Minibinder designs against a Snodgrassella phage tail terminator-like protein

The starting design was a helical minibinder of 63 residues that laid its third helix across the strands and neighboring loops of a phage tail terminator-like protein from Snodgrassella. All structures and binding outcomes described here were computed, not measured.

Target sequence: MLFNHISNALEQRLAALPNAPPVYYDNQVPEIPPKGAFFIAKNLPKPTIIDTLDATEIYSGIFSINVYTPAGTGRAMAENYADALHGFFFNKRFNGLLTSTVSCSQGMTTATHYMVNVSIRYQTITE

Starting binder sequence: SKKEEFYELQKKILTMANELAQRNADKLSEEEFASAARALWKAILALNKIQEEMQMEEFEKEQ

Structure prediction before any mutation:
């Protein structure tokens, strides 16, 4: 399945991020927040784009990563994770994907964690 | 609008977080603290869902 391939490629790359905290995907989110740093990642696919001249299909979307870090010392930690994600995904080609731009939301504080969202735009590429 | 939904839920999350911190100072029972923490976590996950919808709306507008 094409979308399963896209999700697998994004997740495989994220799993290779050095020094990443535990990562949870869409259907694996814990019922209570882990005490340390963690990510929650989800692929948000866009409608199919078809090149009618040669029937090449181009798929795009957002790989959305919520970065959670412990409150108190967590703002700098979250910013460091966001910087690492930016460097690891900005304008990169892997497994038939181009991950182009990376943006980071303004942070939000909870009782136990600081949270920022890192949004990674991707599209499929033809070689 | 989804943006109004987002900000209203964010406000509720901040209120819940402040109340939880205050209750911790007031010697909440272990069960009372756990119940409030689970409610806060559910609200945060709901906020994330709204954020995802907003992200896709903005991305689609750029076509």
């Amino acid at each position: 399945m094409l979308f399963n391939h896209i999700s697998n490629a994004l997740e495989q790359r994220l799993a290779a991020l050095p020094n990443a905290p535990p990562v949870y995907y869409d259907n694996q989110v814990p019922e209570i927040p882990p005490k340390g740093a963690f990510f929650i990642a989800k692929n948000l696919p866009k409608p199919t784009i078809i090149d009618t001249l040669d029937a090449t299909e181009i798929y795009s979307g957002i790989f959305s990563i919520n970065v959670y870090t412990p409150a108190g010392t967590g703002r700098a930690m979250a910013e460091n994770y966001a910087d690492a994600l930016h460097g690891f995904f900005f304008n990169k080609r892997f497994n038939g994907l181009l991950t182009s731009t990376v943006s980071c939301s303004q942070g939000m504080t909870t009782a136990t964690h600081y949270m920022v969202n890192v949004s990674i735009r991707y599209q499929t590429i033809t070689e | 609008s989804k943006k109004e939904e987002f900000y209203e839920l964010q406000k509720k999350i901040l209120t819940m977080a402040n109340e939880l911190a205050q209750r911790n100072a007031d010697k909440l029972s272990e069960e009372e603290f756990a119940s409030a923490a689970r409610a806060l976590w559910k609200a945060i996950l709901a906020l994330n869902k709204i954020q995802e919808e907003m992200q896709m709306e903005e991305f689609e507008k750029e076509q």

Early in helix 3, the binder's Trp41 hydrogen-bonded to the backbone of target Pro30 and nestled among target Ile32, Pro33, Phe38, Ile40 and Tyr68. Farther along, binder Asn48 hydrogen-bonded to target Tyr68, Met56 and Phe59 lay against target Lys46 and Ile62, and binder Glu52 and Glu62 formed salt bridges with target Lys42 and Arg121, respectively. Helix 1 touched the target's Thr110 and Ala111. All mutations were in the binder, and each design was built on and compared with the running best, initially the starting design.

Design 1 changed isoleucine 44 to serine, glutamine 55 to methionine and glutamate 62 to glutamine, all in helix 3. Predicted binding was essentially unchanged, and the starting design stayed. Ser44 lost target Tyr68 and only grazed Thr110. Met55 traded hydrogen bonds to target Ser64, Asn117 and Ser119 for packing against Asn117, while Gln62 held target Arg121 by a hydrogen bond instead of a salt bridge. Gains and losses may have cancelled.

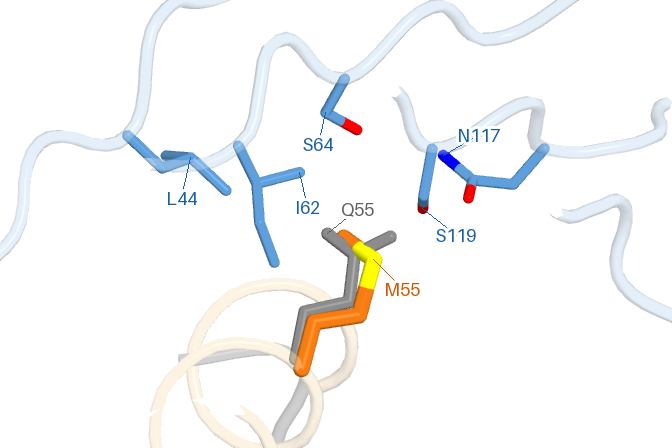
Glutamine 55 to methionine beside target Ser64, Asn117 and Ser119, with the old side chain gray, the new one orange and target residues blue, as in all close-ups. Each close-up shows one of several predicted models, with close polar atoms joined by dashes; the description keeps to bonds found in a majority of the models.

Design 2 changed only glutamine 55 to leucine and was predicted to improve binding, becoming the running best. The glutamine's hydrogen bonds gave way to light contact with target Leu44, Ile62, Ser64, Asn117 and Ser119. Leucine favors helices and has no polar group to strip of water, which may have suited this partly hydrophobic patch.

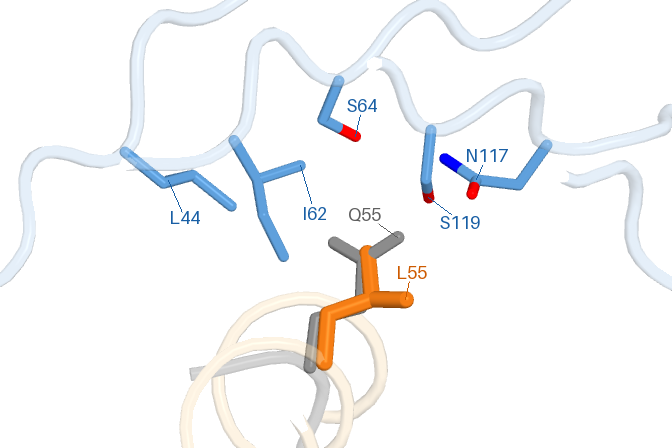
Glutamine 55 to leucine with target Leu44, Ile62, Ser64, Asn117 and Ser119.

Design 3 changed alanine 43 to arginine and glutamine 51 to arginine in helix 3. The pair was predicted to improve binding and was carried forward. Position 43 had no lasting contact with the target before or after, and Arg51 rested on target Asn117 as the glutamine had, so the contacts did not explain the gain.

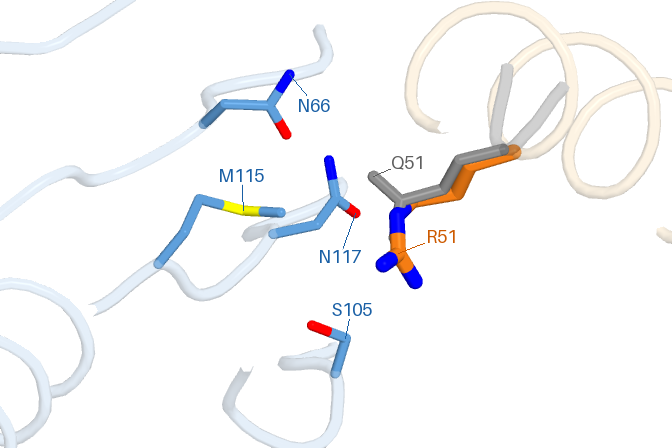
Glutamine 51 to arginine near target Asn66, Ser105, Met115 and Asn117.

Design 4 changed alanine 21 to leucine in a loop, along with tryptophan 41 to methionine and glutamate 52 to glutamine. It was predicted to impair binding severely and was dropped. Leu21 gained target Ala111, but Gln52 lost the salt bridge to target Lys42. Met41 touched target Pro33, Tyr68 and His113 while losing Ile32, Phe38, Ile40 and the hydrogen bond to Pro30. Methionine has neither tryptophan's broad ring nor its NH donor, making it a likely contributor.

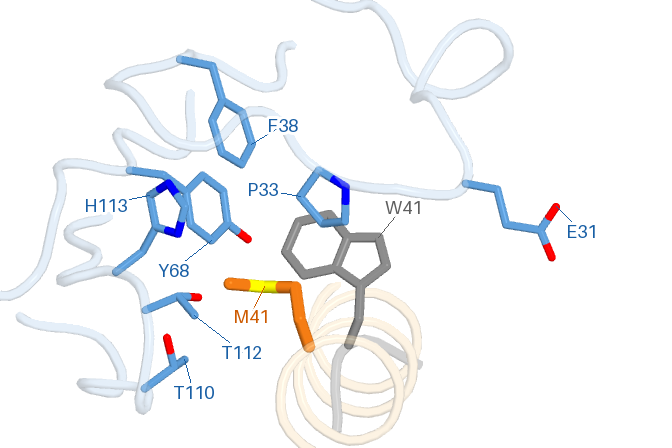
Tryptophan 41 to methionine among target Pro33, Phe38, Tyr68 and His113.

In design 5, leucine 45 to valine and glutamate 62 to glutamine, both in helix 3, were predicted to impair binding, and neither was kept. The shorter valine no longer reached target Val29, and the salt bridge to target Arg121 again became a hydrogen bond. Since Gln62 had been tolerated in design 1, suspicion fell somewhat more on the valine, whose branched shape also suits helices poorly.

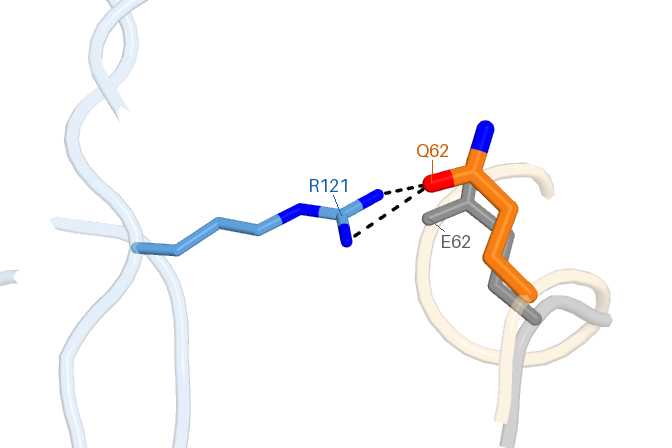
Glutamate 62 to glutamine beside target Arg121.

Design 6 combined isoleucine 44 to leucine with glutamate 62 to tyrosine. This too was predicted to impair binding and was set aside. Position 44 shifted its packing from target Thr110 to Tyr68 and Met108, while the uncharged Tyr62 only brushed target Arg121. Either the altered fit or the missing salt bridge could have been responsible.

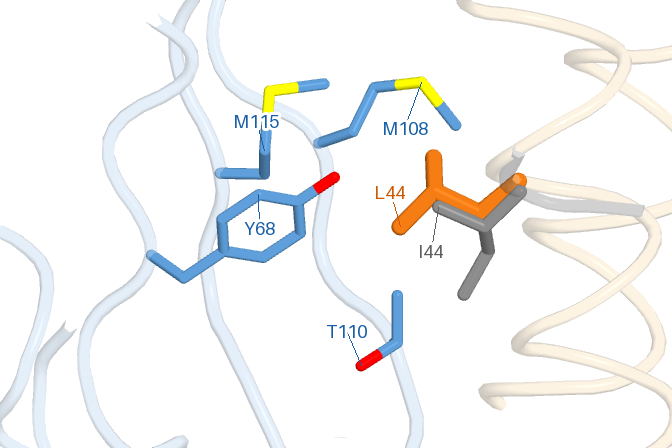
Isoleucine 44 to leucine with target Tyr68, Met108, Thr110 and Met115.

Design 7 changed leucine 45 to methionine, asparagine 48 to arginine and glutamate 52 to aspartate, midway along helix 3. The set was predicted to impair binding and was not retained. Met45 kept target Val29 and added Ile40 and Tyr68. Arg48 exchanged the hydrogen bond to target Tyr68 for a salt bridge with Asp26 and packing on Ile40 and Asn66, and Asp52 exchanged target Lys42 for a hydrogen bond to Ser64. Binder Trp41 lost target Ile40, so the longer side chains may have crowded an existing fit.

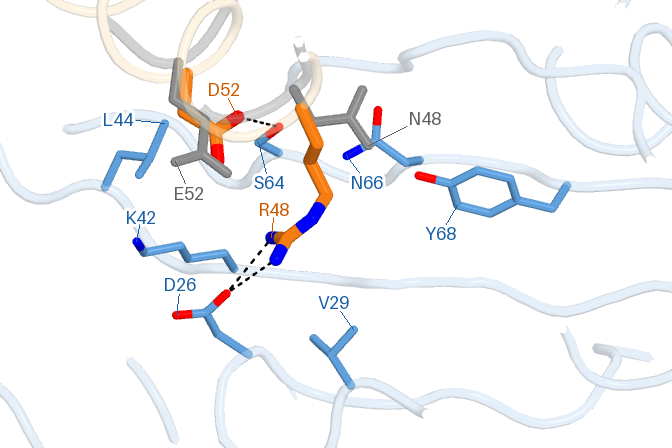
Asparagine 48 to arginine and glutamate 52 to aspartate near target Asp26, Lys42, Ser64, Asn66 and Tyr68.

Design 8 changed glutamine 10 to phenylalanine in helix 1, plus asparagine 48 to leucine and methionine 56 to tryptophan. It was predicted to impair binding greatly and was discarded. The binder could not be placed reliably, leaving the new contacts unknown. Previously Gln10 had touched target Met108, and Met56 had fitted against target Leu44, Lys46 and Ile62. Leucine could not have kept Asn48's hydrogen bond to target Tyr68, and a rigid tryptophan may have been too bulky at 56.

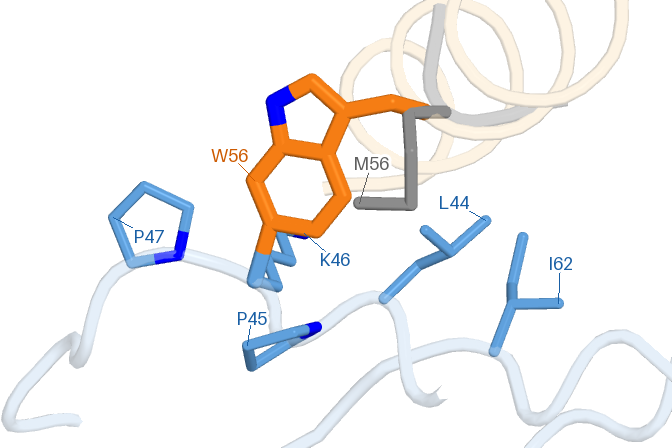
Methionine 56 to tryptophan with target Leu44, Pro45, Lys46, Pro47 and Ile62.

Design 9, lysine 61 to arginine near the end of helix 3, made no appreciable difference to predicted binding and was not adopted. The mutation preserved the positive charge, and neither side chain engaged the target consistently.

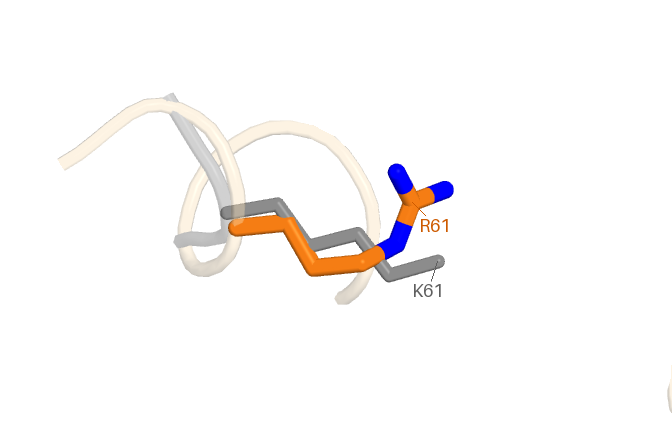
Lysine 61 to arginine, with no target residue near enough to draw.

Design 10 changed leucine 47 to tyrosine, arginine 51 to glutamate and leucine 55 to glutamate, all in helix 3. These were predicted to impair binding sharply, and the running best stood. Tyr47 still met target Met108, Glu51 still met target Asn117, and Glu55 lay against target Ile62. Neither glutamate found a salt bridge, so burying unpaired charge against uncharged residues was a plausible cost.

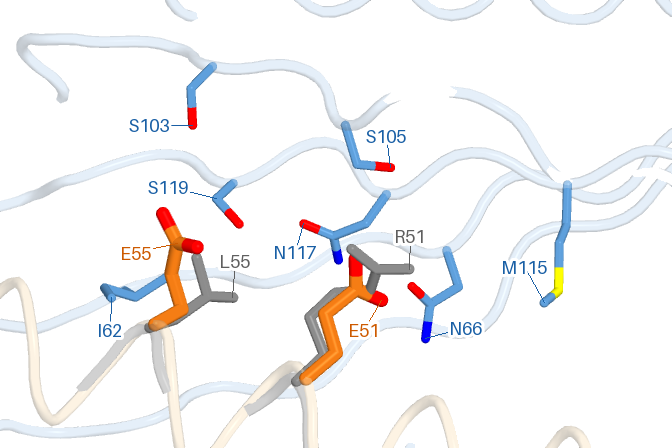
Leucine 55 to glutamate and arginine 51 to glutamate near target Ile62, Ser105, Asn117 and Ser119.

In design 11, isoleucine 13 to phenylalanine alone was predicted to impair binding severely and was dropped. Neither residue at this helix 1 position kept steady contact with the target. Elsewhere, binder Leu14 gained target Thr109 and binder Arg51 hydrogen-bonded to target Ser105, which did not account for the loss. The larger ring may have disturbed the packing of the binder's own helices.

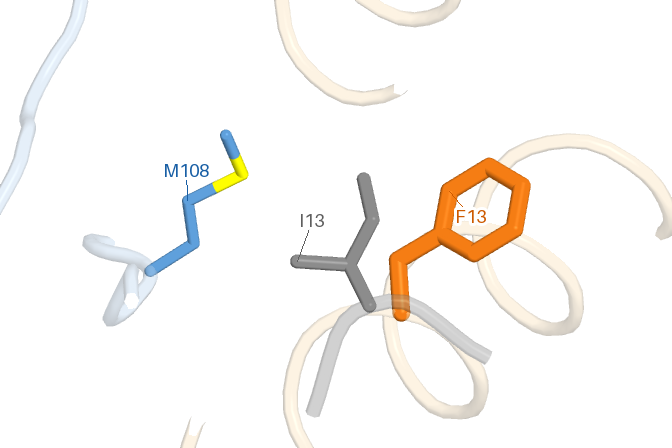
Isoleucine 13 to phenylalanine near target Met108.

Design 12 changed alanine 17 to isoleucine in helix 1 and arginine 38 to tyrosine in helix 3. It was predicted to impair binding and went no further. Ile17 kept target Thr110 but lost Ala111, and Tyr38 only skimmed target Glu31 and Ile32, where the arginine had packed against Ile32. Both substitutions apparently fitted the target's loops less closely.

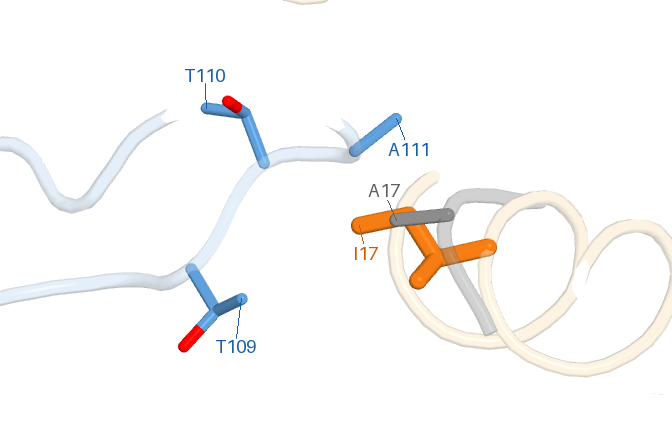
Alanine 17 to isoleucine with target Thr109, Thr110 and Ala111.

Design 13 paired isoleucine 44 to valine with glutamate 52 to leucine, was predicted to impair binding, and was left behind. Val44 kept target Thr110 and added Met108. Leu52 stayed against target Leu44 but lost Lys42. A hydrocarbon side chain could offer nothing polar to that lysine or to nearby target Ser64, which may have mattered.

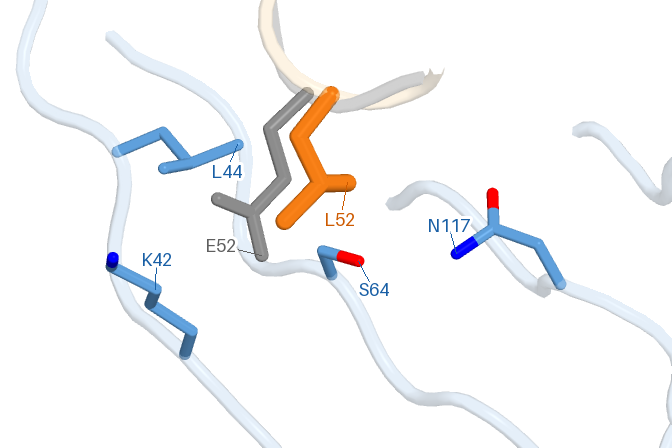
Glutamate 52 to leucine with target Lys42, Leu44, Ser64 and Asn117.

Design 14 changed glutamine 22 to proline and arginine 23 to glutamate in helix 2, together with glutamate 52 to aspartate. It was predicted to improve binding and became the running best. Positions 22 and 23 stayed clear of the target, though proline and glutamate can both stabilize the start of a helix. Asp52 kept target Leu44 and swapped the Lys42 salt bridge for a hydrogen bond to Ser64, while binder Ile13 and Ile44 gained target Met108 and Tyr68, respectively. The aspartate had also appeared in design 7, so its own contribution remained uncertain.

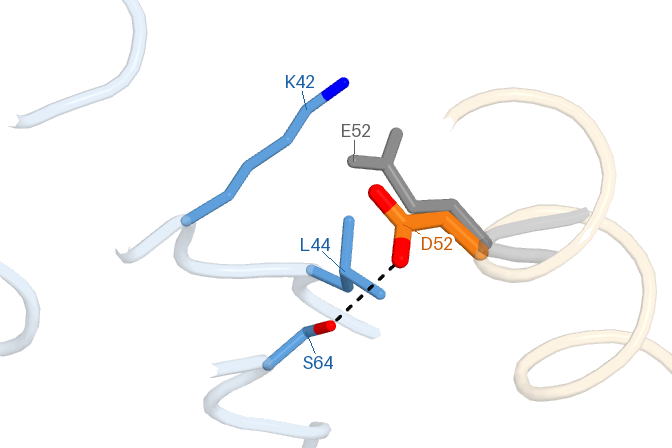
Glutamate 52 to aspartate with target Lys42, Leu44 and Ser64.

Design 15 changed leucine 9 to alanine in helix 1, isoleucine 44 to glutamine and arginine 51 to methionine. The combination was predicted to impair binding markedly and was discarded. Gln44 lost target Tyr68, while Met51 kept target Asn117 and added Met108. Binder Ile13 lost target Met108, Ala17 lost target Thr110, and Asp52 lost its hydrogen bond to target Ser64. Position 9 had no steady target contact in either form, but trimming it may have loosened the binder's fold.

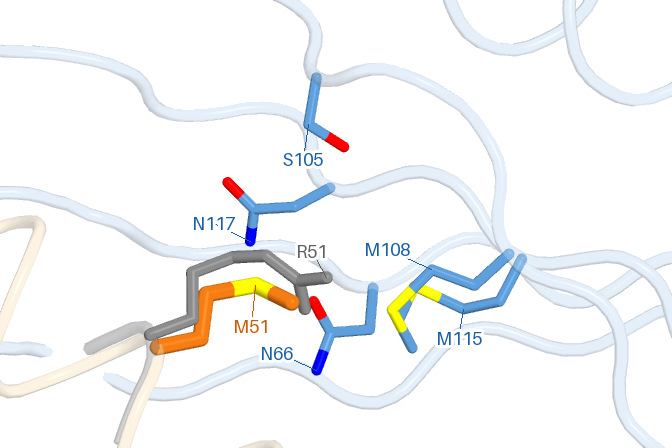
Arginine 51 to methionine near target Ser105, Met108, Met115 and Asn117.

In design 16, tryptophan 41 to serine and methionine 56 to arginine were predicted to impair binding drastically, and both were dropped. No dependable binding position emerged. Serine was far too small to cover the target's hydrophobic patch around Phe38 and Tyr68, and arginine would have brought a positive charge next to target Lys46. Either could have unseated helix 3.

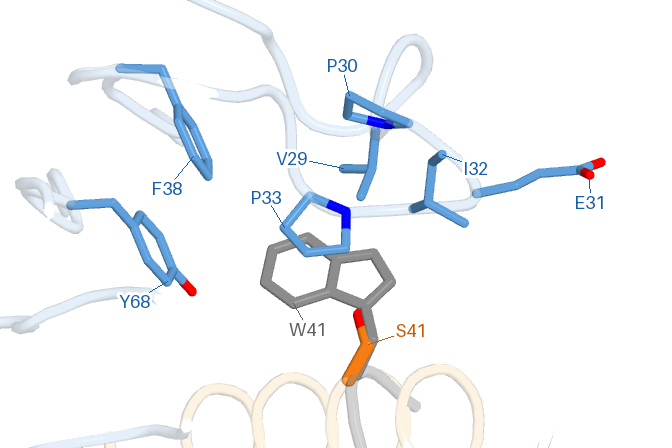
Tryptophan 41 to serine, overlaid on the earlier design's pose, with target Pro30, Ile32, Pro33, Phe38 and Tyr68.

Design 17 changed phenylalanine 33 to tyrosine, alanine 37 to leucine and lysine 49 to glutamate in helix 3. It was predicted to improve binding and took over as the running best. None of the old residues had held a steady target contact. Now Tyr33 grazed target Thr112, Leu37 packed against target Pro33, and Glu49 formed a salt bridge with target Lys42, despite lying near the like-charged Asp26. Both the added hydrophobic contact and the charge reversal may have helped.

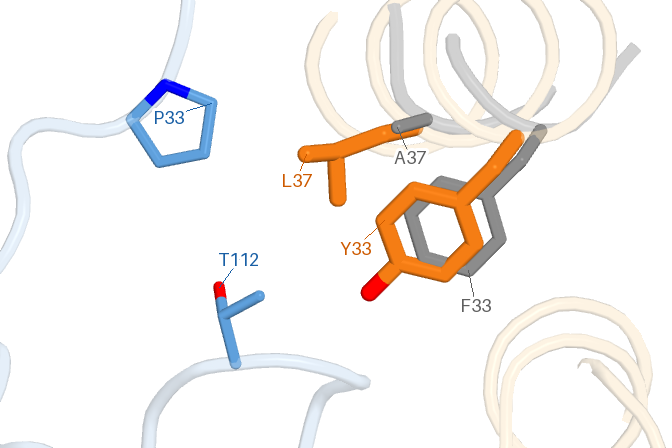
Alanine 37 to leucine and phenylalanine 33 to tyrosine with target Pro33 and Thr112.

Design 18, leucine 40 to phenylalanine in helix 3, was predicted to impair binding and was not kept. The ring pressed against target Thr110 and Ala111, where leucine had only brushed Ala111, and binder Leu37 gained target Ile32. However, binder Ala17 lost target Thr110 and Gln63 lost its packing on target Lys46, suggesting that the extra bulk shifted the binder.

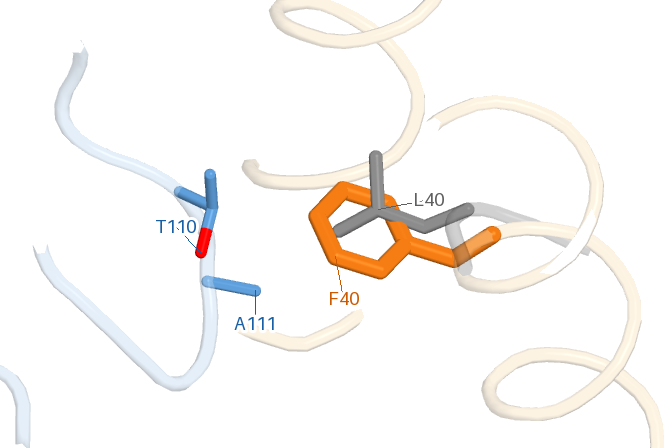
Leucine 40 to phenylalanine with target Thr110 and Ala111.

Design 17 was therefore the best overall, predicted to bind far better than the starting design and with a confidently modelled interface. It carried Pro22, Glu23, Tyr33, Leu37, Arg43, Glu49, Arg51, Asp52 and Leu55.

Final binder sequence: SKKEEFYELQKKILTMANELAPENADKLSEEEYASALRALWKRILALNEIRDEMLMEEFEKEQ

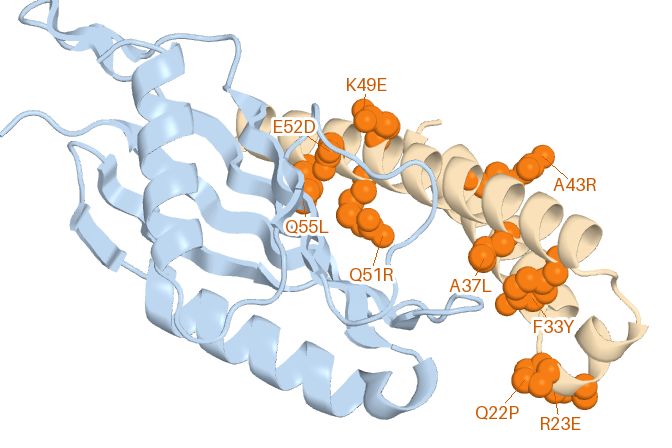
The final complex, with the target pale blue, the binder pale orange and side chains that differ from the start as orange spheres.

For this target, the predictions favored a long helix anchored by tryptophan at binder position 41 against the target's Pro30 loop, Phe38 and Tyr68, with Met56 and Phe59 covering target Lys46 and Ile62. The best design supported these with aliphatic side chains at binder positions 37, 44, 45 and 47, and a small Ala17 against target Thr110 and Ala111. Leucine was favored over glutamine at binder position 55, the only gain traced to a single mutation. The favored polar pattern put binder Asn48 by target Tyr68, Arg51 by target Asn117, acidic residues at 49 and 52 by target Lys42, and Glu62 by target Arg121.

The predictions argued against phenylalanine at binder positions 13 and 40. With less certainty, because other mutations came along, they also disfavored shrinking Trp41, replacing Asn48 or Met56, removing the acid at 52, and placing glutamates at 51 and 55. Added contacts alone were a poor guide, particularly when established ones were lost.